# Mutating a minibinder against a chitin-binding type-3 domain-containing protein

The starting design is a 73-residue helical minibinder that lays helices 2 and 4 against a mostly helical surface of its target, a chitin-binding type-3 domain-containing protein.

Target sequence: MLIDGLKFTEIPSGNKSVVTFQRKVFENLKPLIDSFEVGVIHEISFDDENITHKMYTEPMTFSKSDDSYIISFILTDVPQKDIDAKNFNEVKPLVNNCLQTASIETVKKYISFLNVWTAGTRYKKGQRVSYKNVPYSVISDVTAEEAKTPDVSEKLYENLLKKKQEIKPWNDKTVYNKGDLVIARGIVFISNINNNKGNEPGFGSTWDYYKEK

Starting binder: MKKLEEVIDEVAEKRGLKKQRKKILELLVPLREISSSKKVKELLTKVVDDFPSLDARKIVRNMIEVLEILDKQ

In silico complex, binder last:
């Protein structure tokens, strides 16, 4: 049975567990002491399928037995809502990674998954962040400064909701996405597919005539 | 043919993970809208063992199983 990948001795008592470690060298207890802080969730597992969650809530105990040092932590059950929040926060970044290259409409729909702009963070050109529920793209590599927030720093961050689409002549080498506008032979067309390249407007079904509303 | 929610329900019942249904749905819907189920499965398989939490790995493995069932129908 493991706690955070470490072997231990457990003595259950109601909703509490006494988790015990033994080391021959006293200094080898320090990493254990440092890892057991109030509010930190620990995983207890026999294997990947049998996982329970405990947190440190009461003072540790220490003793010496023969030629070794023994430390015990008293752990209690973790509310399911706190476990769910921890797990969600660990997996959530996968969605943020995908939003870095998604359409602006998709980013807008799933803005809650986009990383929130944080002062002190280093951002790379083209990286997308949210600030007050508005998505921004980083214009050039920058370390975020508290006084230069995205909403007032137009030279550092581009507001993705304010990006204006110009209607340009159709080009056979340009990749268009659904909703993109082009002009061909004096007529404005709208793409009805993503990854639209080499499809001339007015021939076939990949472009529709655009009608202003 | 089974929809995403039906397959999630089947995996959640099989694995005894009914409480994870909402989280799996909340993650798979945006991922499948951004990319394809095949590409999402490839991404998740590549990164699953990199998660520090055993519960997070289990959620990702269940997401992979959902996508495998959908791919085979």
């Amino acid at each position: 049975m493991l706690i955070d990948g470490l072997k231990f001795t457990e003595i259950p008592s109601g909703n509490k567990s006494v988790v015990t470690f033994q080391r021959k060298v006293f200094e080898n207890l320090k990493p254990l002491i440092d890892s057991f802080e109030v509010g930190v969730i620990h995983e207890i597992s026999f294997d990947d399928e049998n996982i329970t969650h405990k947190m440190y809530t009461e003072p540790m105990t220490f003793s010496k037995s023969d030629d070794s040092y023994i430390i015990s932590f008293i752990l209690t059950d973790v509310p399911q809502k706190d476990i769910d929040a921890k797990n969600f926060n660990e997996v959530k970044p996968l969605v943020n990674n995908c939003l870095q290259t998604a359409s602006i409409e998709t980013v807008k729909k799933y803005i809650s998954f986009l990383n929130v702009w944080t002062a002190g963070t280093r951002y790379k050109k083209g990286q997308r962040v949210s600030y007050k529920n508005v998505p921004y793209s980083v214009i050039s590599d920058v370390t975020a400064e508290e006084a230069k927030t995205p909403d007032v720093s137009e030279k550092l961050y581009e507001n993705l909701l304010k990006k204006k689409q110009e209607i340009k002549p159709w080009n056979d080498k340009t990749v268009y996405n659904k909703g993109d506008l082009v002009i061909a032979r004096g007529i404005v067309f709208i793409s009805n597919i993503n990854n639209n390249k080499g499809n001339e407007p007015g021939f076939g079904s990949t472009w529709d005539y655009y009608k202003e509303k | 043919m089974k929809k995403l929610e039906e397959v999630i329900d089947e995996v959640a019942e099989k694995r005894g993970l009914k409480k994870q249904r909402k989280k799996i749905l909340e993650l798979l819907v945006p991922l499948r809208e951004i990319s394809s189920s095949k590409k999402v499965k490839e991404l998740l398989t590549k990164v699953v063992d990199d998660f520090p939490s055993l519960d997070a790995r289990k959620i990702v493995r269940n997401m992979i199983e959902v996508l495998e069932i959908l791919d085979k129908q």

Binder helix 2 covers a hydrophobic strip that includes target Phe88, Val91, Val95 and Tyr110. The start of helix 4 meets a more polar patch around target Glu43, Glu49 and His53.

All structures and mutation effects here are inferred from computer predictions, not measured. Each step is compared with the reference, the best design so far. Mutations come in pairs, so neither partner can take sole credit or blame.

1. Binder Pro30 rests on target Val95, Tyr110 and Phe113, while binder Leu54 touches target Ile51 and has a backbone hydrogen bond with Glu43. Say we introduce p.Pro30Ala and p.Leu54Lys: gain, loss, or no real change in predicted binding? Loss. The variant has no reliable placement, but both mutations plausibly weaken nonpolar packing.

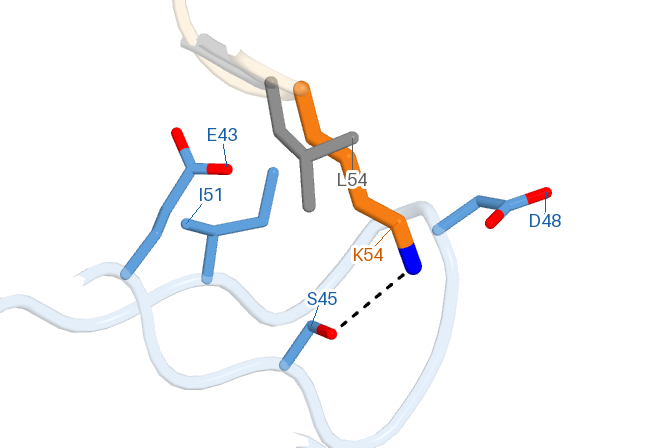
Binder p.Leu54Lys, with the old side chain in gray and the new in orange, beside target Glu43, Ser45, Asp48 and Ile51 in blue. Each close-up shows one of several predicted models, with close polar atoms joined by dashes; the text follows the consensus of the predictions, so the two can differ.

2. Binder Leu27 lies against target Phe88 and Val91, and binder Val60 also touches that valine. If p.Leu27Met and p.Val60Phe were the only differences from the reference, would predicted binding stay the same? No, it would fall sharply. No dependable pose emerges. A phenylalanine ring may be too bulky for the space the binder's valine fills.

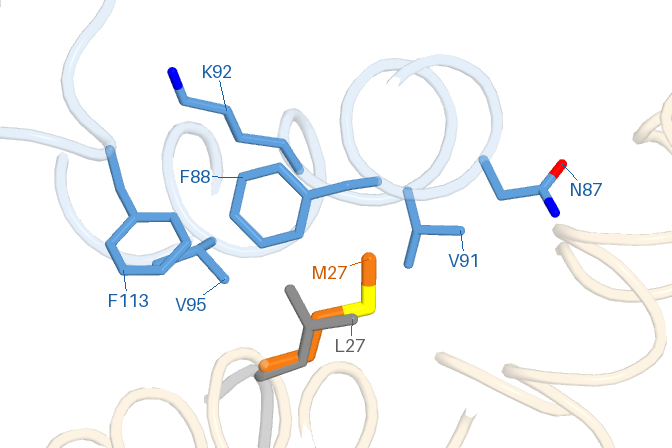
Binder p.Leu27Met, overlaid on the reference pose, near target Phe88, Val91, Val95 and Phe113.

3. Binder Leu31 contacts target Val95 and Cys98, and binder Ile34 nestles among target Cys98, Leu99, Ala102 and Thr106. With p.Leu31Ala and p.Ile34Val, is the binder predicted to become less sticky? Yes, much less. Its position becomes uncertain. Both side chains shrink, probably leaving the hydrophobic strip poorly covered.

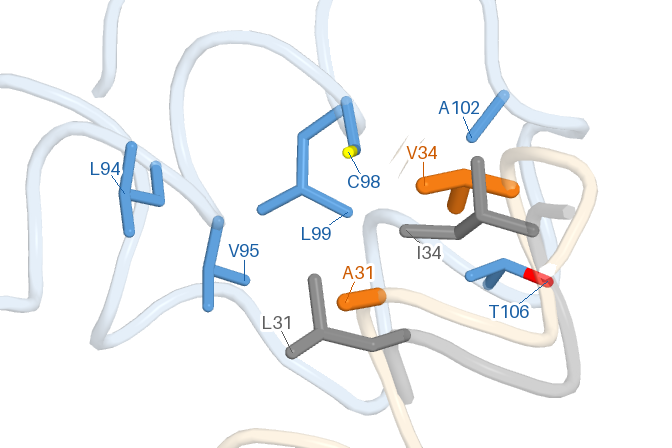
Binder p.Leu31Ala and p.Ile34Val with target Val95, Cys98, Leu99 and Thr106.

4. Suppose p.Ile34Tyr and p.Val60Phe replace the side chains resting on target Leu99 and Val91, respectively. Is the prediction a gain, a loss, or no real change? A large loss, with no clear binding arrangement. Crowding by the rings is plausible, though the shared p.Val60Phe makes this result hard to separate from step 2.

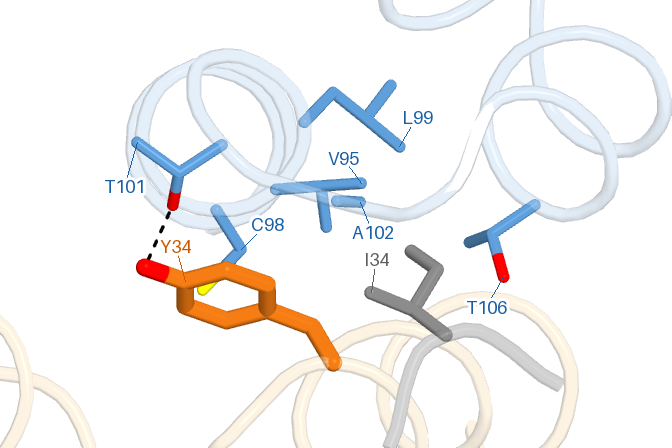
Binder p.Ile34Tyr with target Cys98, Leu99, Ala102 and Thr106.

5. Binder Ala56 sits against target Glu90, which binder Pro52 only grazes. If p.Pro52Lys and p.Ala56Lys were the only changes, would modelled binding hold steady? No, it would drop steeply. The pose is unresolved. Lysines might seem to suit a glutamate, but their length, or the loss of a loop-stiffening proline, may outweigh any attraction.

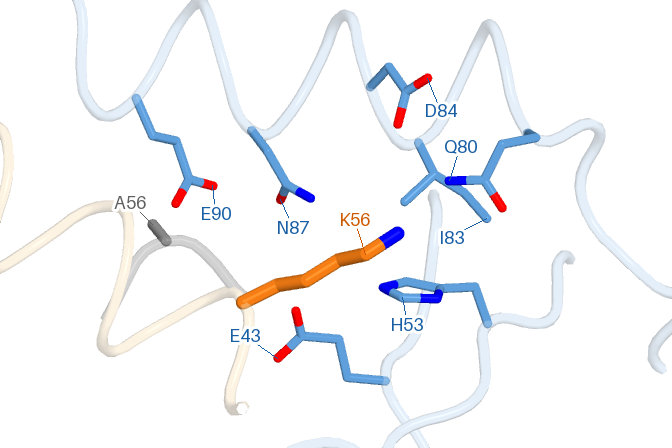
Binder p.Ala56Lys, overlaid on the reference pose, near target Asp84, Asn87 and Glu90.

6. Binder Pro30 still sits by target Tyr110 and Phe113, and binder Leu54 by target Ile51 and Glu43. Do p.Pro30Asp and p.Leu54Asp make the binder less sticky in the prediction? Yes, far less. Without a trustworthy pose, we can only infer that one aspartate puts charge on a hydrophobic surface and the other repels an acidic patch. The starting design remains the reference.

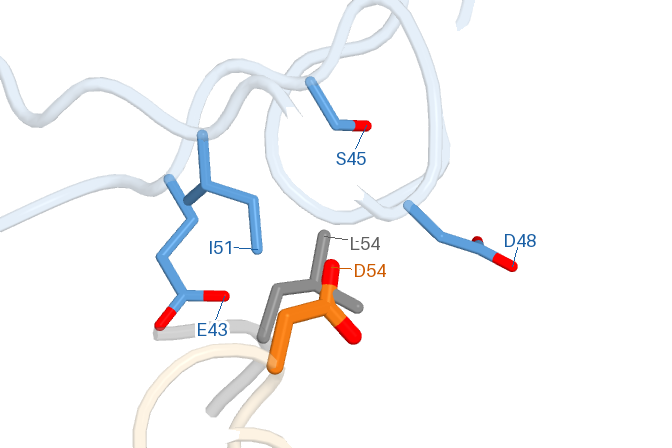
Binder p.Leu54Asp with target Glu43, Ser45, Asp48 and Ile51.

7. Binder Val47, in helix 3, brushes target Leu94. Binder Asp55 hydrogen-bonds to target His53 and Asn87 but lies close to the similarly charged Glu43. Say we make p.Val47Asn and p.Asp55Ser: gain, loss, or no real change in predicted binding? Gain, and this becomes the reference. Ser55 keeps the bond to target His53 and a backbone bond with Glu43, and adds another hydrogen bond to that glutamate. Trading repulsion for a hydroxyl partner probably helps. Asn47 still only skims target Leu94, while binder Leu43 and Pro52 settle against target Leu94 and Glu90, respectively.

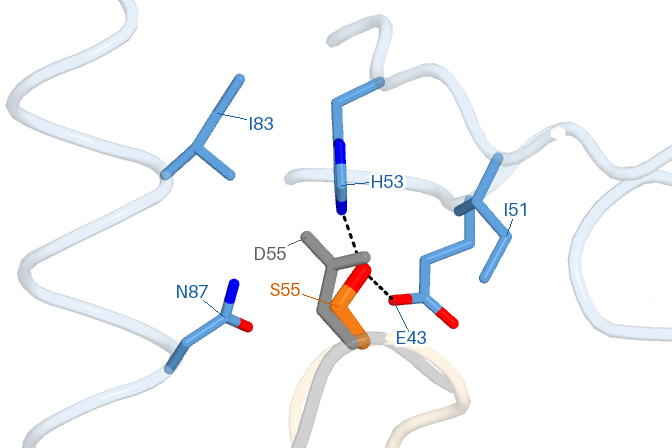
Binder p.Asp55Ser with target Glu43, Ile51, His53 and Asn87.

8. Binder Glu33 forms a salt bridge with target Lys109 and a hydrogen bond with Tyr110, while binder Lys58 pairs with target Glu49. If only p.Glu33Gln and p.Lys58Phe were added, would computed binding be unchanged? No, it would decrease. Gln33 hydrogen-bonds to both old partners, and Phe58 leans on target Glu49. Both salt bridges are gone, however, and neutral contacts seem not to compensate.

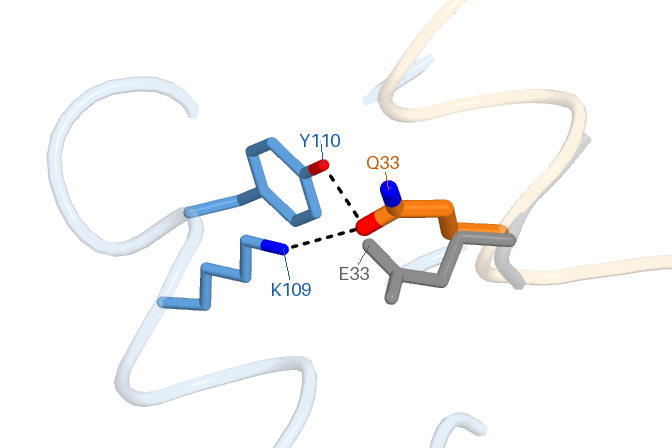
Binder p.Glu33Gln with target Lys109 and Tyr110.

9. Binder Glu26 hardly reaches target Phe88 and Phe113, while the binder's loop residue Phe51 covers target Glu90, Val91 and Leu94. With p.Glu26Val and p.Phe51Met, should we expect a less sticky binder? No, it is predicted to be stickier, and both mutations carry forward. Val26 has no stable contact and Met51 touches only target Val91, so local packing does not explain the gain. A small shift may contribute, since binder Arg21 now forms a salt bridge with target Asp84 and a hydrogen bond with Asn87.

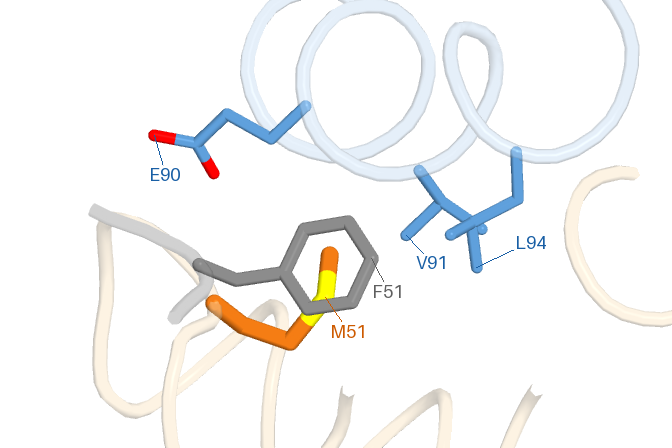
Binder p.Phe51Met with target Glu90, Val91 and Leu94.

10. Binder Glu33 holds target Lys109 and Tyr110, and binder Pro52 rests on target Glu90. Say we build in p.Glu33Phe and p.Pro52His: a predicted gain, loss, or no real change? A large loss. The binder can no longer be placed with confidence. Phenylalanine cannot keep the salt bridge or hydrogen bond, and histidine may unsettle the loop.

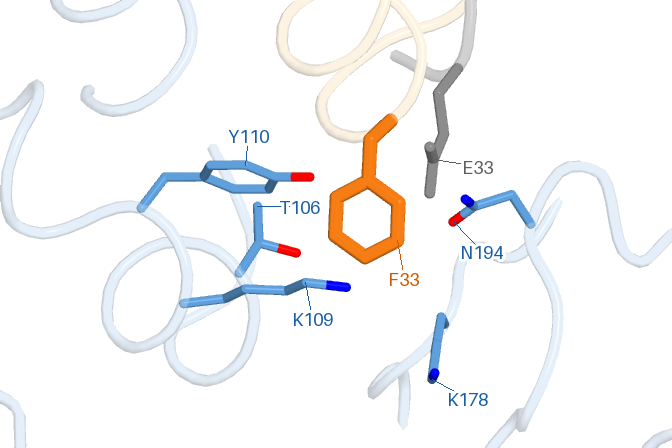
Binder p.Glu33Phe with target Thr106, Lys109 and Tyr110.

11. Binder Arg21 engages target Asp84 and Asn87, and binder Leu27 lies among target Phe88, Val91 and Phe113. If p.Arg21Leu and p.Leu27Lys were the only differences, would predicted binding remain the same? No, it would weaken. Leu21 scarcely meets target Asn87, and Lys27 keeps only target Phe88. Lost polar bonds and a charge on the hydrophobic strip are both likely costs.

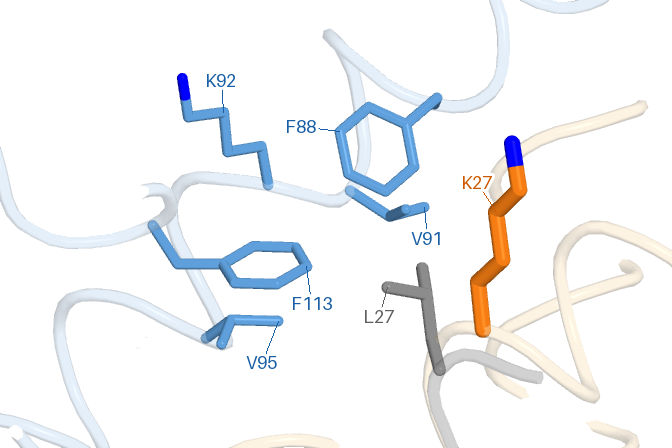
Binder p.Leu27Lys with target Phe88, Val91, Lys92 and Phe113.

12. Binder Ser53 hydrogen-bonds to target Glu90, and binder Ser55 to target Glu43 and His53. With p.Ser53Lys and p.Ser55Leu, does the modelled binder become less sticky? Yes, by a wide margin. No convincing pose is found. Both hydroxyls disappear, and larger side chains may fit this polar patch badly.

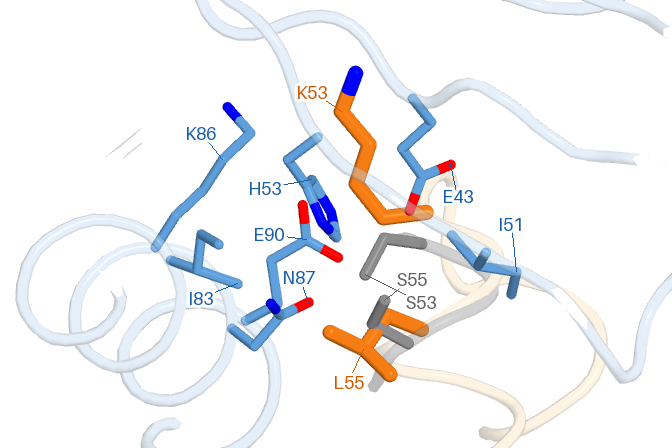
Binder p.Ser53Lys and p.Ser55Leu with target Glu43, His53, Asn87 and Glu90.

13. In the reference from step 9, binder Lys23 has no lasting target contact, while binder Glu33 bonds to target Lys109 and Tyr110. Suppose we add p.Lys23Val and p.Glu33Asp: gain, loss, or no real change in computed binding? Gain, giving a new reference. Val23 fits against target Asp84, Asn87 and Phe88, and the shorter Asp33 preserves the salt bridge and hydrogen bond. Binder Val26 also reaches target Phe88. The added packing may be what helps, even though binder Arg21 loses its polar bonds.

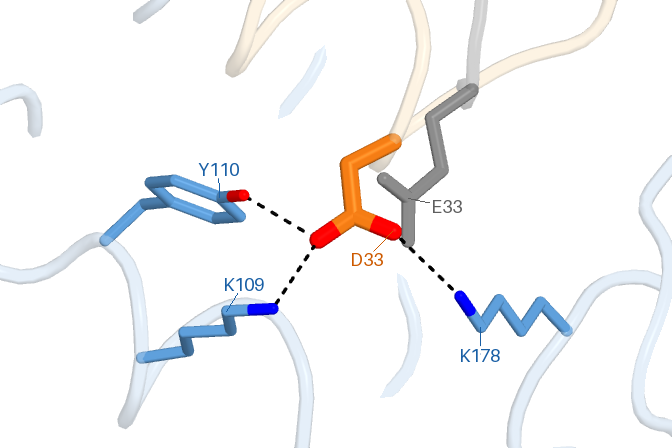
Binder p.Glu33Asp with target Lys109, Tyr110 and Lys178.

14. Binder Pro52 contacts target Glu90, and binder Ala56 now only grazes target Asn87, Glu90 and Val91. If p.Pro52Ile and p.Ala56Ile were the only changes, would predicted binding stay level? No, it would fall greatly. Ile56 presses on those same residues, but Ile52 loses steady contact, binder Ser53 switches from target Glu90 to Glu43, and binder Val23 leaves target Phe88. Extra bulk or a reshaped loop may disturb the wider fit.

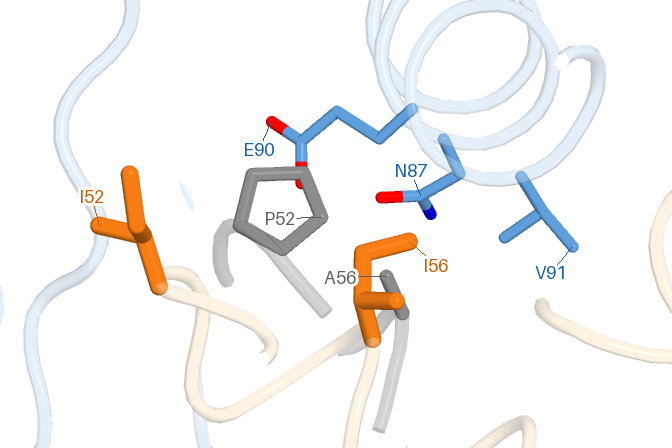
Binder p.Pro52Ile and p.Ala56Ile with target Asn87, Glu90 and Val91.

15. Binder Lys19 touches target Gln80, and binder Leu27 meets target Phe88, Val91 and Lys92. With p.Lys19His and p.Leu27Arg, is the binder expected to be less sticky? Yes, less sticky in the prediction. His19 retains its contact, and Arg27 stretches across the hydrophobic strip and hydrogen-bonds to the backbone of target Phe88. Partly burying a charge may cost more than this returns, and binder Val23, Ile34 and Val60 each lose some packing.

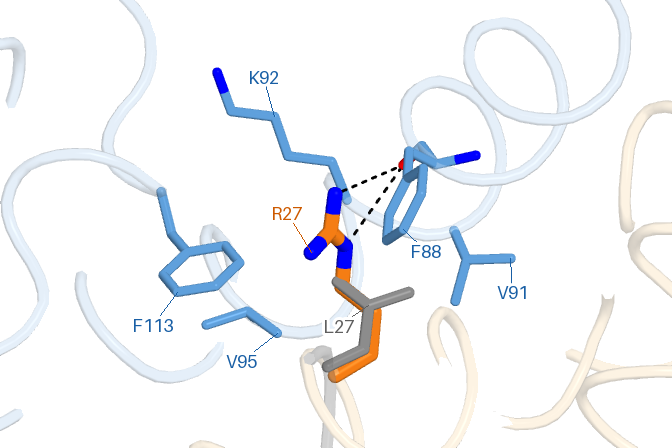
Binder p.Leu27Arg with target Phe88, Val91, Val95 and Phe113.

The best design overall comes from step 13 and carries p.Lys23Val, p.Glu26Val, p.Glu33Asp, p.Val47Asn, p.Phe51Met and p.Asp55Ser. It has a confidently modelled interface and is predicted to bind far better than the start.

Final binder: MKKLEEVIDEVAEKRGLKKQRKVILVLLVPLRDISSSKKVKELLTKNVDDMPSLSARKIVRNMIEVLEILDKQ

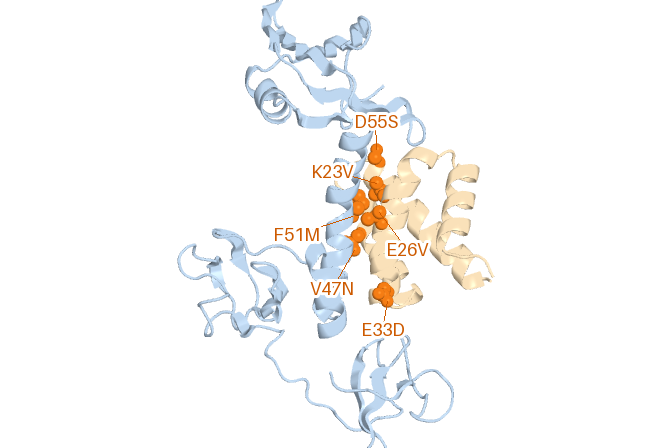
The final complex, with the target in pale blue, the binder in pale orange and side chains that differ from the start as orange spheres.

So what does this target want? Along binder helix 2, the predictions favor nonpolar side chains of moderate size: Val23, Val26, Leu27, Pro30, Leu31 and Ile34 cover the strip around target Phe88, Val95 and Tyr110. Binder Leu43, Met51, Val60 and Met63 extend that cover over target Leu94 and Val91. At the polar edges, the favored designs have an acid at binder position 33 for target Lys109, a lysine at 58 for target Glu49, and serines at 53 and 55 for target Glu90, Glu43 and His53.

With the caveat that every change had a partner, the predictions favor keeping binder Pro52, Leu54 and a small residue at 56. They argue against charge at binder positions 27 and 30, acids next to target Glu43, trimming binder positions 31 and 34, and aromatic rings at 33, 34, 58 and 60.